# Nanobody design against Protein yippee-like

Target, Protein yippee-like: MGRLFVETLSGPKIFKCKCCKVDFASHDDIVSKDFQGRFGRAYLFRNVVNVSLGPIEERELISGLHTVNDIYCSSCQQILGWRYEKAYEPSQKYKEGMYILEKERMLKEGW

Starting nanobody, numbered sequentially along the chain: QVQLQESGGGLVQPGGSLRLSCAASGSVPDNIVMGWYRQAPGKQREPVAISYDETYFKYAEPVKGRFTISRDNAQNKVYLQMNSLKPEDTAVYYCWLLILATNTNSWGQGTQVTVSS

Computed backbone of the complex, before any changes:
Amino acid sequence: MGRLFVETLSGPKIFKCKCCKVDFASHDDIVSKDFQGRFGRAYLFRNVVNVSLGPIEERELISGLHTVNDIYCSSCQQILGWRYEKAYEPSQKYKEGMYILEKERMLKEGW
Amino acid sequence: QVQLQESGGGLVQPGGSLRLSCAASGSVPDNIVMGWYRQAPGKQREPVAISYDETYFKYAEPVKGRFTISRDNAQNKVYLQMNSLKPEDTAVYYCWLLILATNTNSWGQGTQVTVSS
Repeated sequence: MGRLFVETLSGPKIFKCKCCKVDFASHDDIVSKDFQGRFGRAYLFRNVVNVSLGPIEERELISGLHTVNDIYCSSCQQILGWRYEKAYEPSQKYKEGMYILEKERMLKEGW
Repeated sequence: QVQLQESGGGLVQPGGSLRLSCAASGSVPDNIVMGWYRQAPGKQREPVAISYDETYFKYAEPVKGRFTISRDNAQNKVYLQMNSLKPEDTAVYYCWLLILATNTNSWGQGTQVTVSS
């Protein structure tokens, strides 16, 4: 994989890739810290950068049936979590278009 | 427990306006998401407008440009200004609140909005 243009976020509290240190998300974009990913706690973000989307898949989650895309660091290809495409349960639709990043995949630098 | 009370529904002609209000009472914590859903007869309840905080809002595509959500965190109230109403907007409108710390939903009893000539 060749080098890609890497987007840089502004602000004091930025989550970064644990492996390659590219920016992913601002702390200000956290919607919830009480989510669960594949391998542990995850944060729900309303926006992220420097990620690539995998194919849309149907997935039965604890909160019900969803369609999701797995998401990957666009620089180092580490799997990070997923993006919610559709929630079939009405009470879950608030997270459509938002991203889960697993805590174990993120680094807080300088804060 | 959180209780939600809606008001402001009614009958209007196409092109008219209504403003819905919802007050949250009881043990309302910090860091809540509030919004409006609607359910037309024979359809599933669906989101209309969601206020994630005082500055970040999302709207369903059919209502963009016509509906405006606003929020008063000091009074734990959320409002929906509905302009240019169409017959397709006819539904029961429900206030909705999510407590982020516990991932707990609360719903109001609903208020009927009917758009008819």

All structures and binding outcomes here are computed predictions, and none has been measured.

## 1. D53S

For this binder, D53S in CDR2 is predicted to hinder binding. The change replaces a negatively charged side chain with a small, neutral one. Neither the starting nanobody nor the variant can be placed reliably on the target, so there are no contacts to explain the difference. The starting design remains the parent sequence.

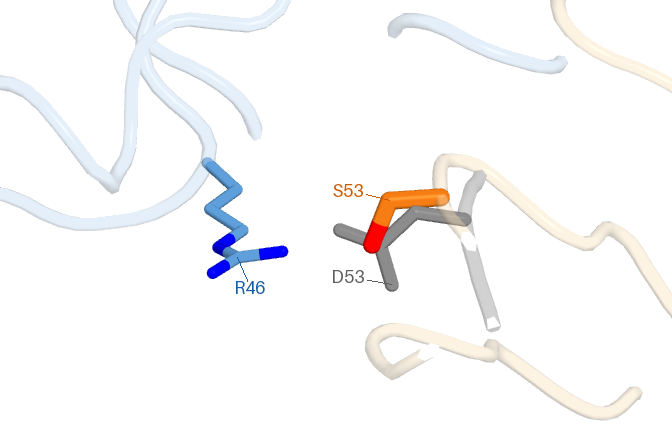
D53S beside target R46, with the old side chain in gray, the new one in orange and target residues in blue. The close-ups each come from a single predicted structure, whose polar contacts are dashed; some don't hold up in repeat predictions, and the text doesn't count them.

## 2. L98N

Scoring L98N in CDR3 suggests far better binding to the target. With leucine, the binder has no dependable placement. With asparagine it settles into a defined one, and binder N98 rests against target Y94, a tyrosine in a helix. A compact, polar amide may suit this spot or the shape of the loop better than a branched hydrocarbon. L98N is carried forward into the parent sequence.

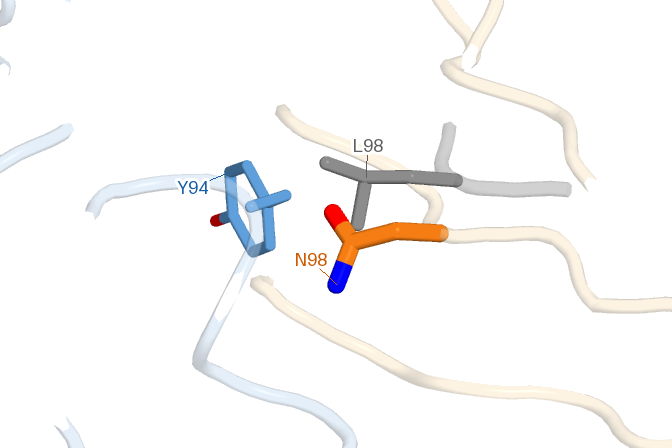
L98N shown with target Y94.

## 3. Y52V

Bearing the Y52V substitution in CDR2, the binder is predicted to bind the target with about the same strength. Binder Y52 lies against target Y94 and M98 and hydrogen-bonds to the backbone of Y94. Valine gives up both interactions with Y94, but sits against target V31 and M98.

The rest of the interface adjusts. Binder V33 closes in on target Y94, binder T55 hydrogen-bonds to target R46, and binder K58 bonds to the Y94 backbone, while binder N103 loses its hydrogen bond to Y94. These gains and losses may roughly cancel. The parent sequence keeps Y52.

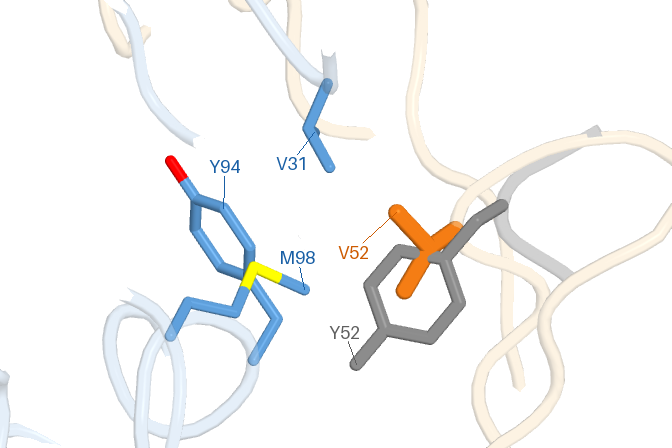
Y52V among target V31, Y94 and M98.

## 4. N105Q

For this binder, N105Q in CDR3 greatly hinders predicted binding. Binder N105 sits against target S91 and hydrogen-bonds to it, whereas the glutamine variant has no reliable placement. Glutamine offers the same amide one carbon further out, which suggests that reach matters as much as chemistry here. N105 stays.

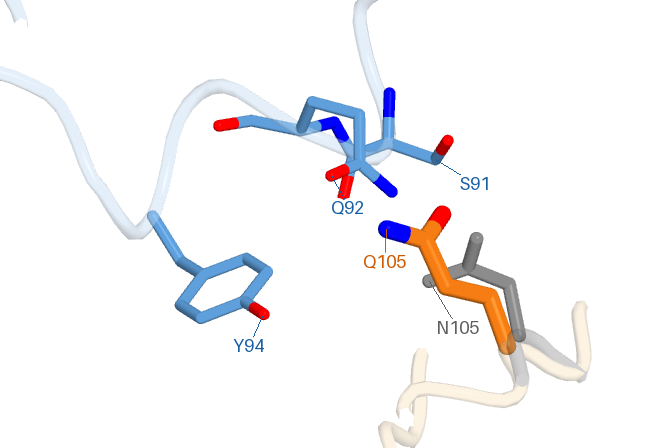
N105Q laid onto the parent's pose, with target S91, Q92 and Y94.

## 5. N98Y + A101K

Scoring N98Y + A101K, both in CDR3, suggests far poorer binding to the target. In the parent sequence, binder N98 contacts target Y94 and binder A101 only grazes target D34. The variant no longer docks convincingly. A lysine near an aspartate could in principle form a salt bridge, but both new side chains are much larger and either might crowd the loop. This step cannot separate their effects, and neither is kept.

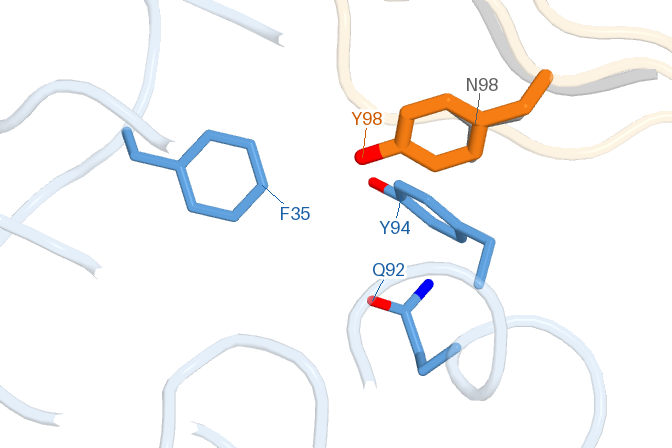
N98Y laid onto the parent's pose, with target F35, Q92 and Y94.

## 6. N98R

Bearing the N98R substitution, the binder is expected to bind the target far less strongly. A long, positively charged side chain replaces the small amide next to target Y94, and the binding mode becomes uncertain. Leucine, tyrosine and arginine are all larger than asparagine, so limited room is a plausible common explanation, although tyrosine was not tested alone. N98 stays.

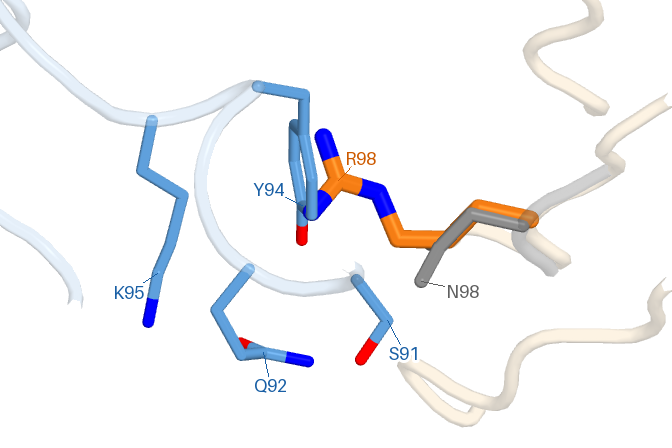
N98R laid onto the parent's pose, with target S91, Q92, Y94 and K95.

## 7. D53G + L100M

For this binder, D53G + L100M is predicted to hinder binding severely. Binder D53 in CDR2 makes only marginal contact with target R46, while binder L100 in CDR3 nestles against target V31, S32 and Y94. The variant has no trustworthy position on the target. Glycine removes a charge and loosens the backbone, and methionine trades a branched shape for a longer, more flexible one. Either could be responsible, and both are discarded.

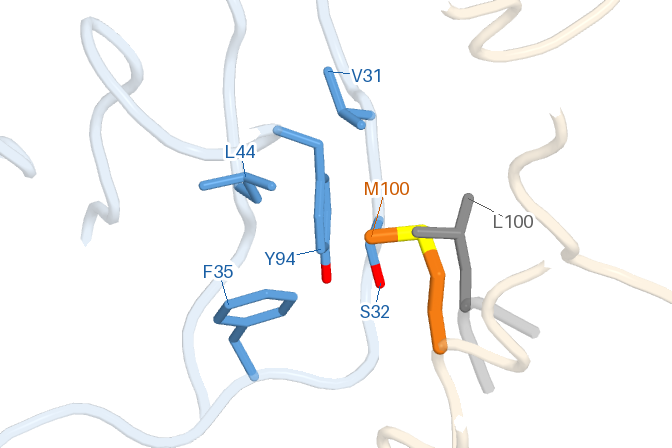
L100M with target V31, S32, F35, L44 and Y94.

## 8. L100A

Scoring L100A suggests much poorer binding to the target. Leucine spans target V31, S32 and Y94, and cutting it back to a methyl group leaves the binder without a settled placement. This single change shows that the position matters in its own right, probably because leucine's size and shape fill a partly hydrophobic patch. L100 stays.

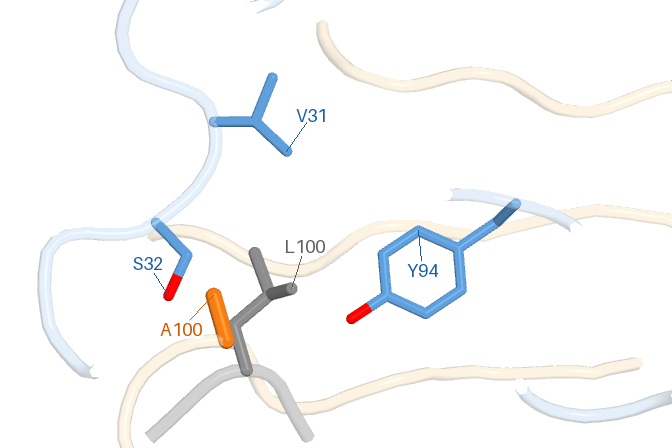
L100A with target V31, S32 and Y94.

## 9. Y56T

Bearing the Y56T substitution in CDR2, the binder is predicted to bind the target much less strongly. Binder Y56 lies against target R46 and M98, and the threonine variant cannot be positioned with confidence. An aromatic ring is a good partner for both arginine's flat, charged end and methionine's thioether. Threonine retains a hydroxyl but lacks that broad surface, which likely accounts for the loss. The change is dropped.

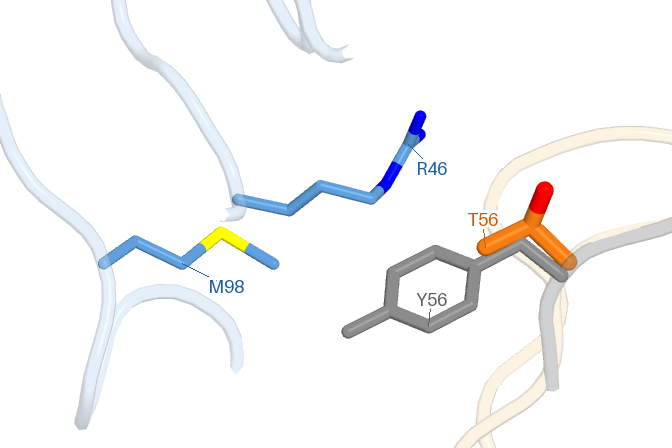
Y56T with target R46 and M98.

## 10. Y56D

For this binder, Y56D strongly hinders predicted binding. Aspartate might in principle pair with target R46, but the model finds no dependable complex. Like threonine, it removes the ring that covers target R46 and M98, so an opposite charge appears to be no substitute for that packing. The parent sequence is unchanged.

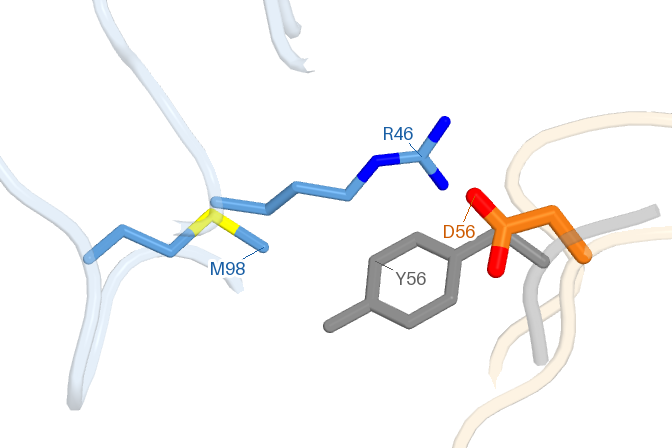
Y56D laid onto the parent's pose, with target R46 and M98.

## 11. K58A

Scoring K58A in CDR2 suggests far weaker binding to the target. Binder K58 hydrogen-bonds to the backbone of target E96, in a loop. Alanine has neither the reach nor the amino group to do this, and the variant's placement is unresolved. The lysine probably acts as a polar anchor, so it stays.

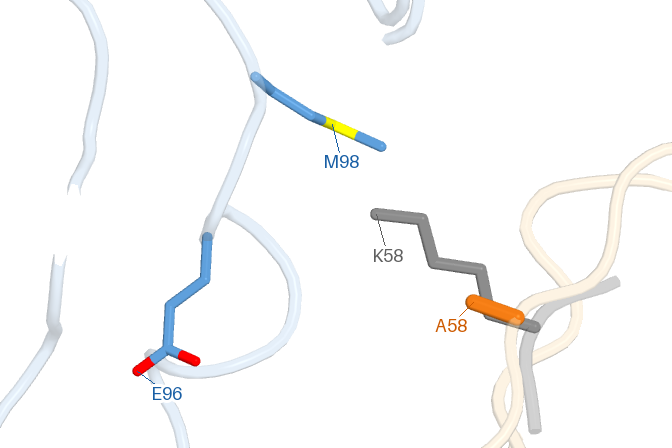
K58A with target E96 and M98.

## 12. I50L

Bearing the I50L substitution in CDR2, the binder is predicted to bind the target more strongly. Both isoleucine and leucine press against target Y94, so the contacts alone do not explain the gain. The two have the same size but branch at different carbons, and leucine may fit the ring more comfortably. I50L joins L98N in the parent sequence.

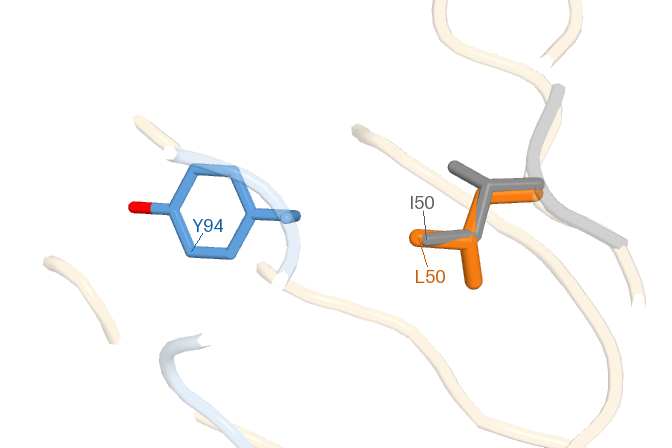
I50L beside target Y94.

## 13. N98R + L100I

For this binder, N98R + L100I is expected to hinder binding greatly. The changes affect two CDR3 residues that meet target Y94, with binder L100 also covering target V31 and S32. No reliable complex emerges. N98R alone already had this effect in step 6, so the result says little about isoleucine at position 100. Neither change is kept.

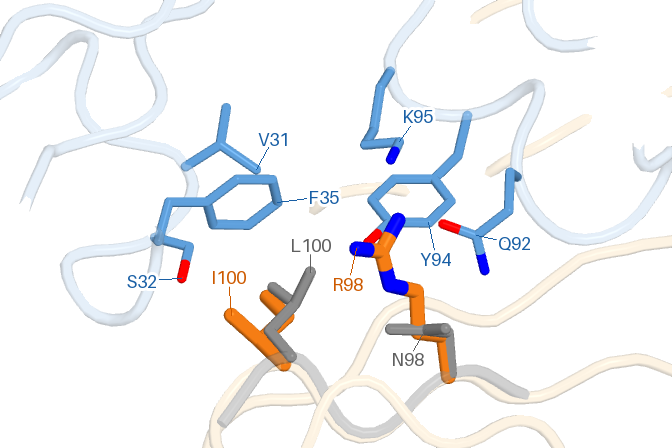
N98R + L100I laid onto the parent's pose, with target V31, S32, F35, Q92, Y94 and K95.

## 14. A101T

Scoring A101T in CDR3 suggests essentially unchanged binding to the target. Alanine and threonine both just brush target D34, and the added hydroxyl makes no new hydrogen bond to the target. The position seems peripheral enough to accept a modest increase in size. The parent sequence keeps A101.

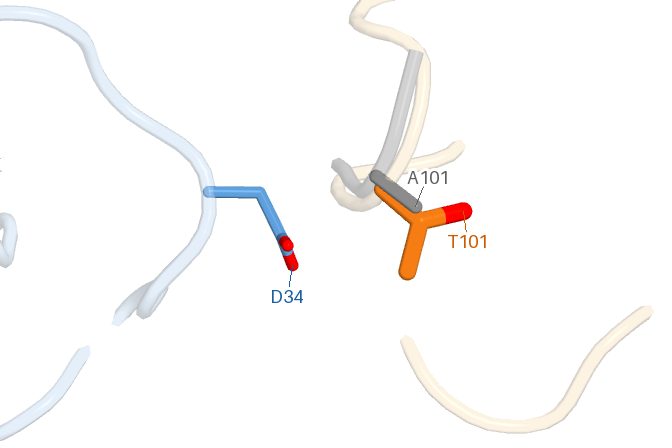
A101T beside target D34.

## 15. D53Y

Bearing the D53Y substitution, the binder is predicted to bind the target far less strongly. Binder D53 makes only glancing contact with target R46, yet the tyrosine variant loses its defined placement. So light a contact does not explain the size of the drop. Every replacement tried here removes the negative charge, so attraction to R46 or a role in shaping CDR2 is possible. D53 stays.

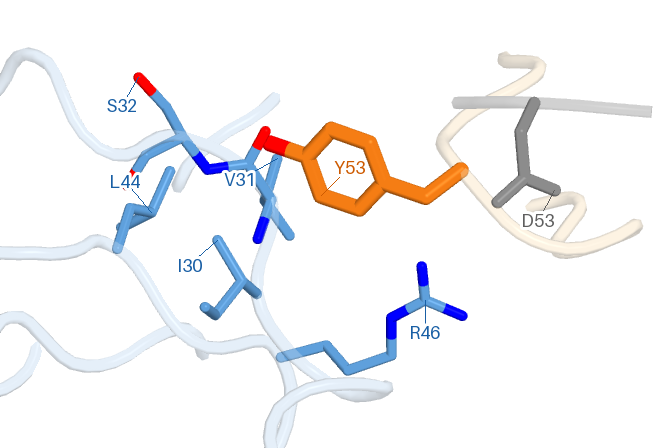
D53Y laid onto the parent's pose, with target I30, V31, S32, L44 and R46.

## 16. V33L + Y56F

For this binder, V33L + Y56F helps predicted binding. In CDR1, binder V33 scarcely reaches target Y94, whereas the longer leucine makes full contact. In CDR2, binder F56 lies against target R46 and M98 as tyrosine did, which fits the idea that the ring matters more than the hydroxyl. Binder N98 meanwhile loses its contact with target Y94. Neither change is tested alone, so the gain belongs to the pair, and both are carried forward.

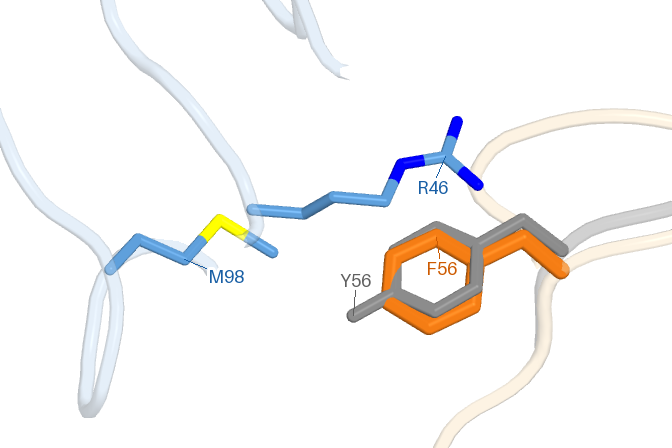
Y56F with target R46 and M98.

## Final design

The best design is L98N + I50L + V33L + Y56F. It has a confidently modelled interface and far better predicted binding than the starting nanobody.

Final sequence: QVQLQESGGGLVQPGGSLRLSCAASGSVPDNILMGWYRQAPGKQREPVALSYDETFFKYAEPVKGRFTISRDNAQNKVYLQMNSLKPEDTAVYYCWLNILATNTNSWGQGTQVTVSS

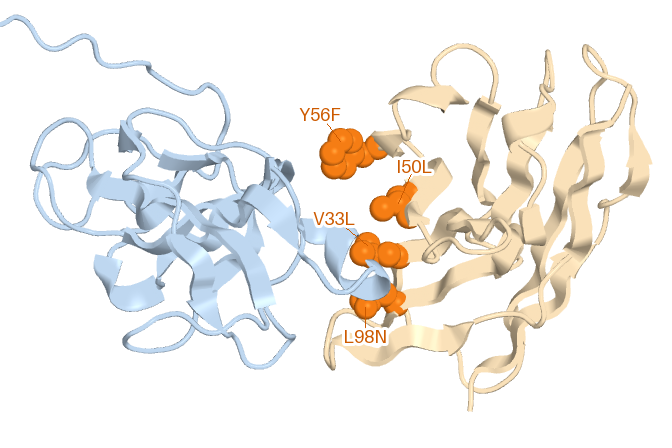
The final complex, with the target in pale blue, the binder in pale orange and side chains that differ from the start as orange spheres.

## What the predictions favor against this target

The interface centers on target Y94, and the predictions favor surrounding it with hydrophobic and aromatic side chains: binder L33, L50, Y52 and W96. Binder Y52 also reaches target V31 and M98. Beside it, binder position 56 needs an aromatic ring against target R46 and M98.

Polar side chains of suitable length complete the site. Binder N103 hydrogen-bonds to target Q92 and Y94, binder N105 to target S91, and binder K58 to the backbone of target E96. The framework contributes too, though these positions were not varied: binder Y37 and Q44 meet target P90, binder P47 meets target K93, and binder W107 meets target S91.

The predictions also favor keeping binder D53, N98 and L100, although none is among the final model's main contacts. Valine at binder position 52 and threonine at 101 are tolerated without gain. The changes to avoid in the binder are larger residues at 98, lengthening N105, trimming K58 or L100 to alanine, replacing D53, and exchanging the ring at 56 for a small polar or acidic side chain.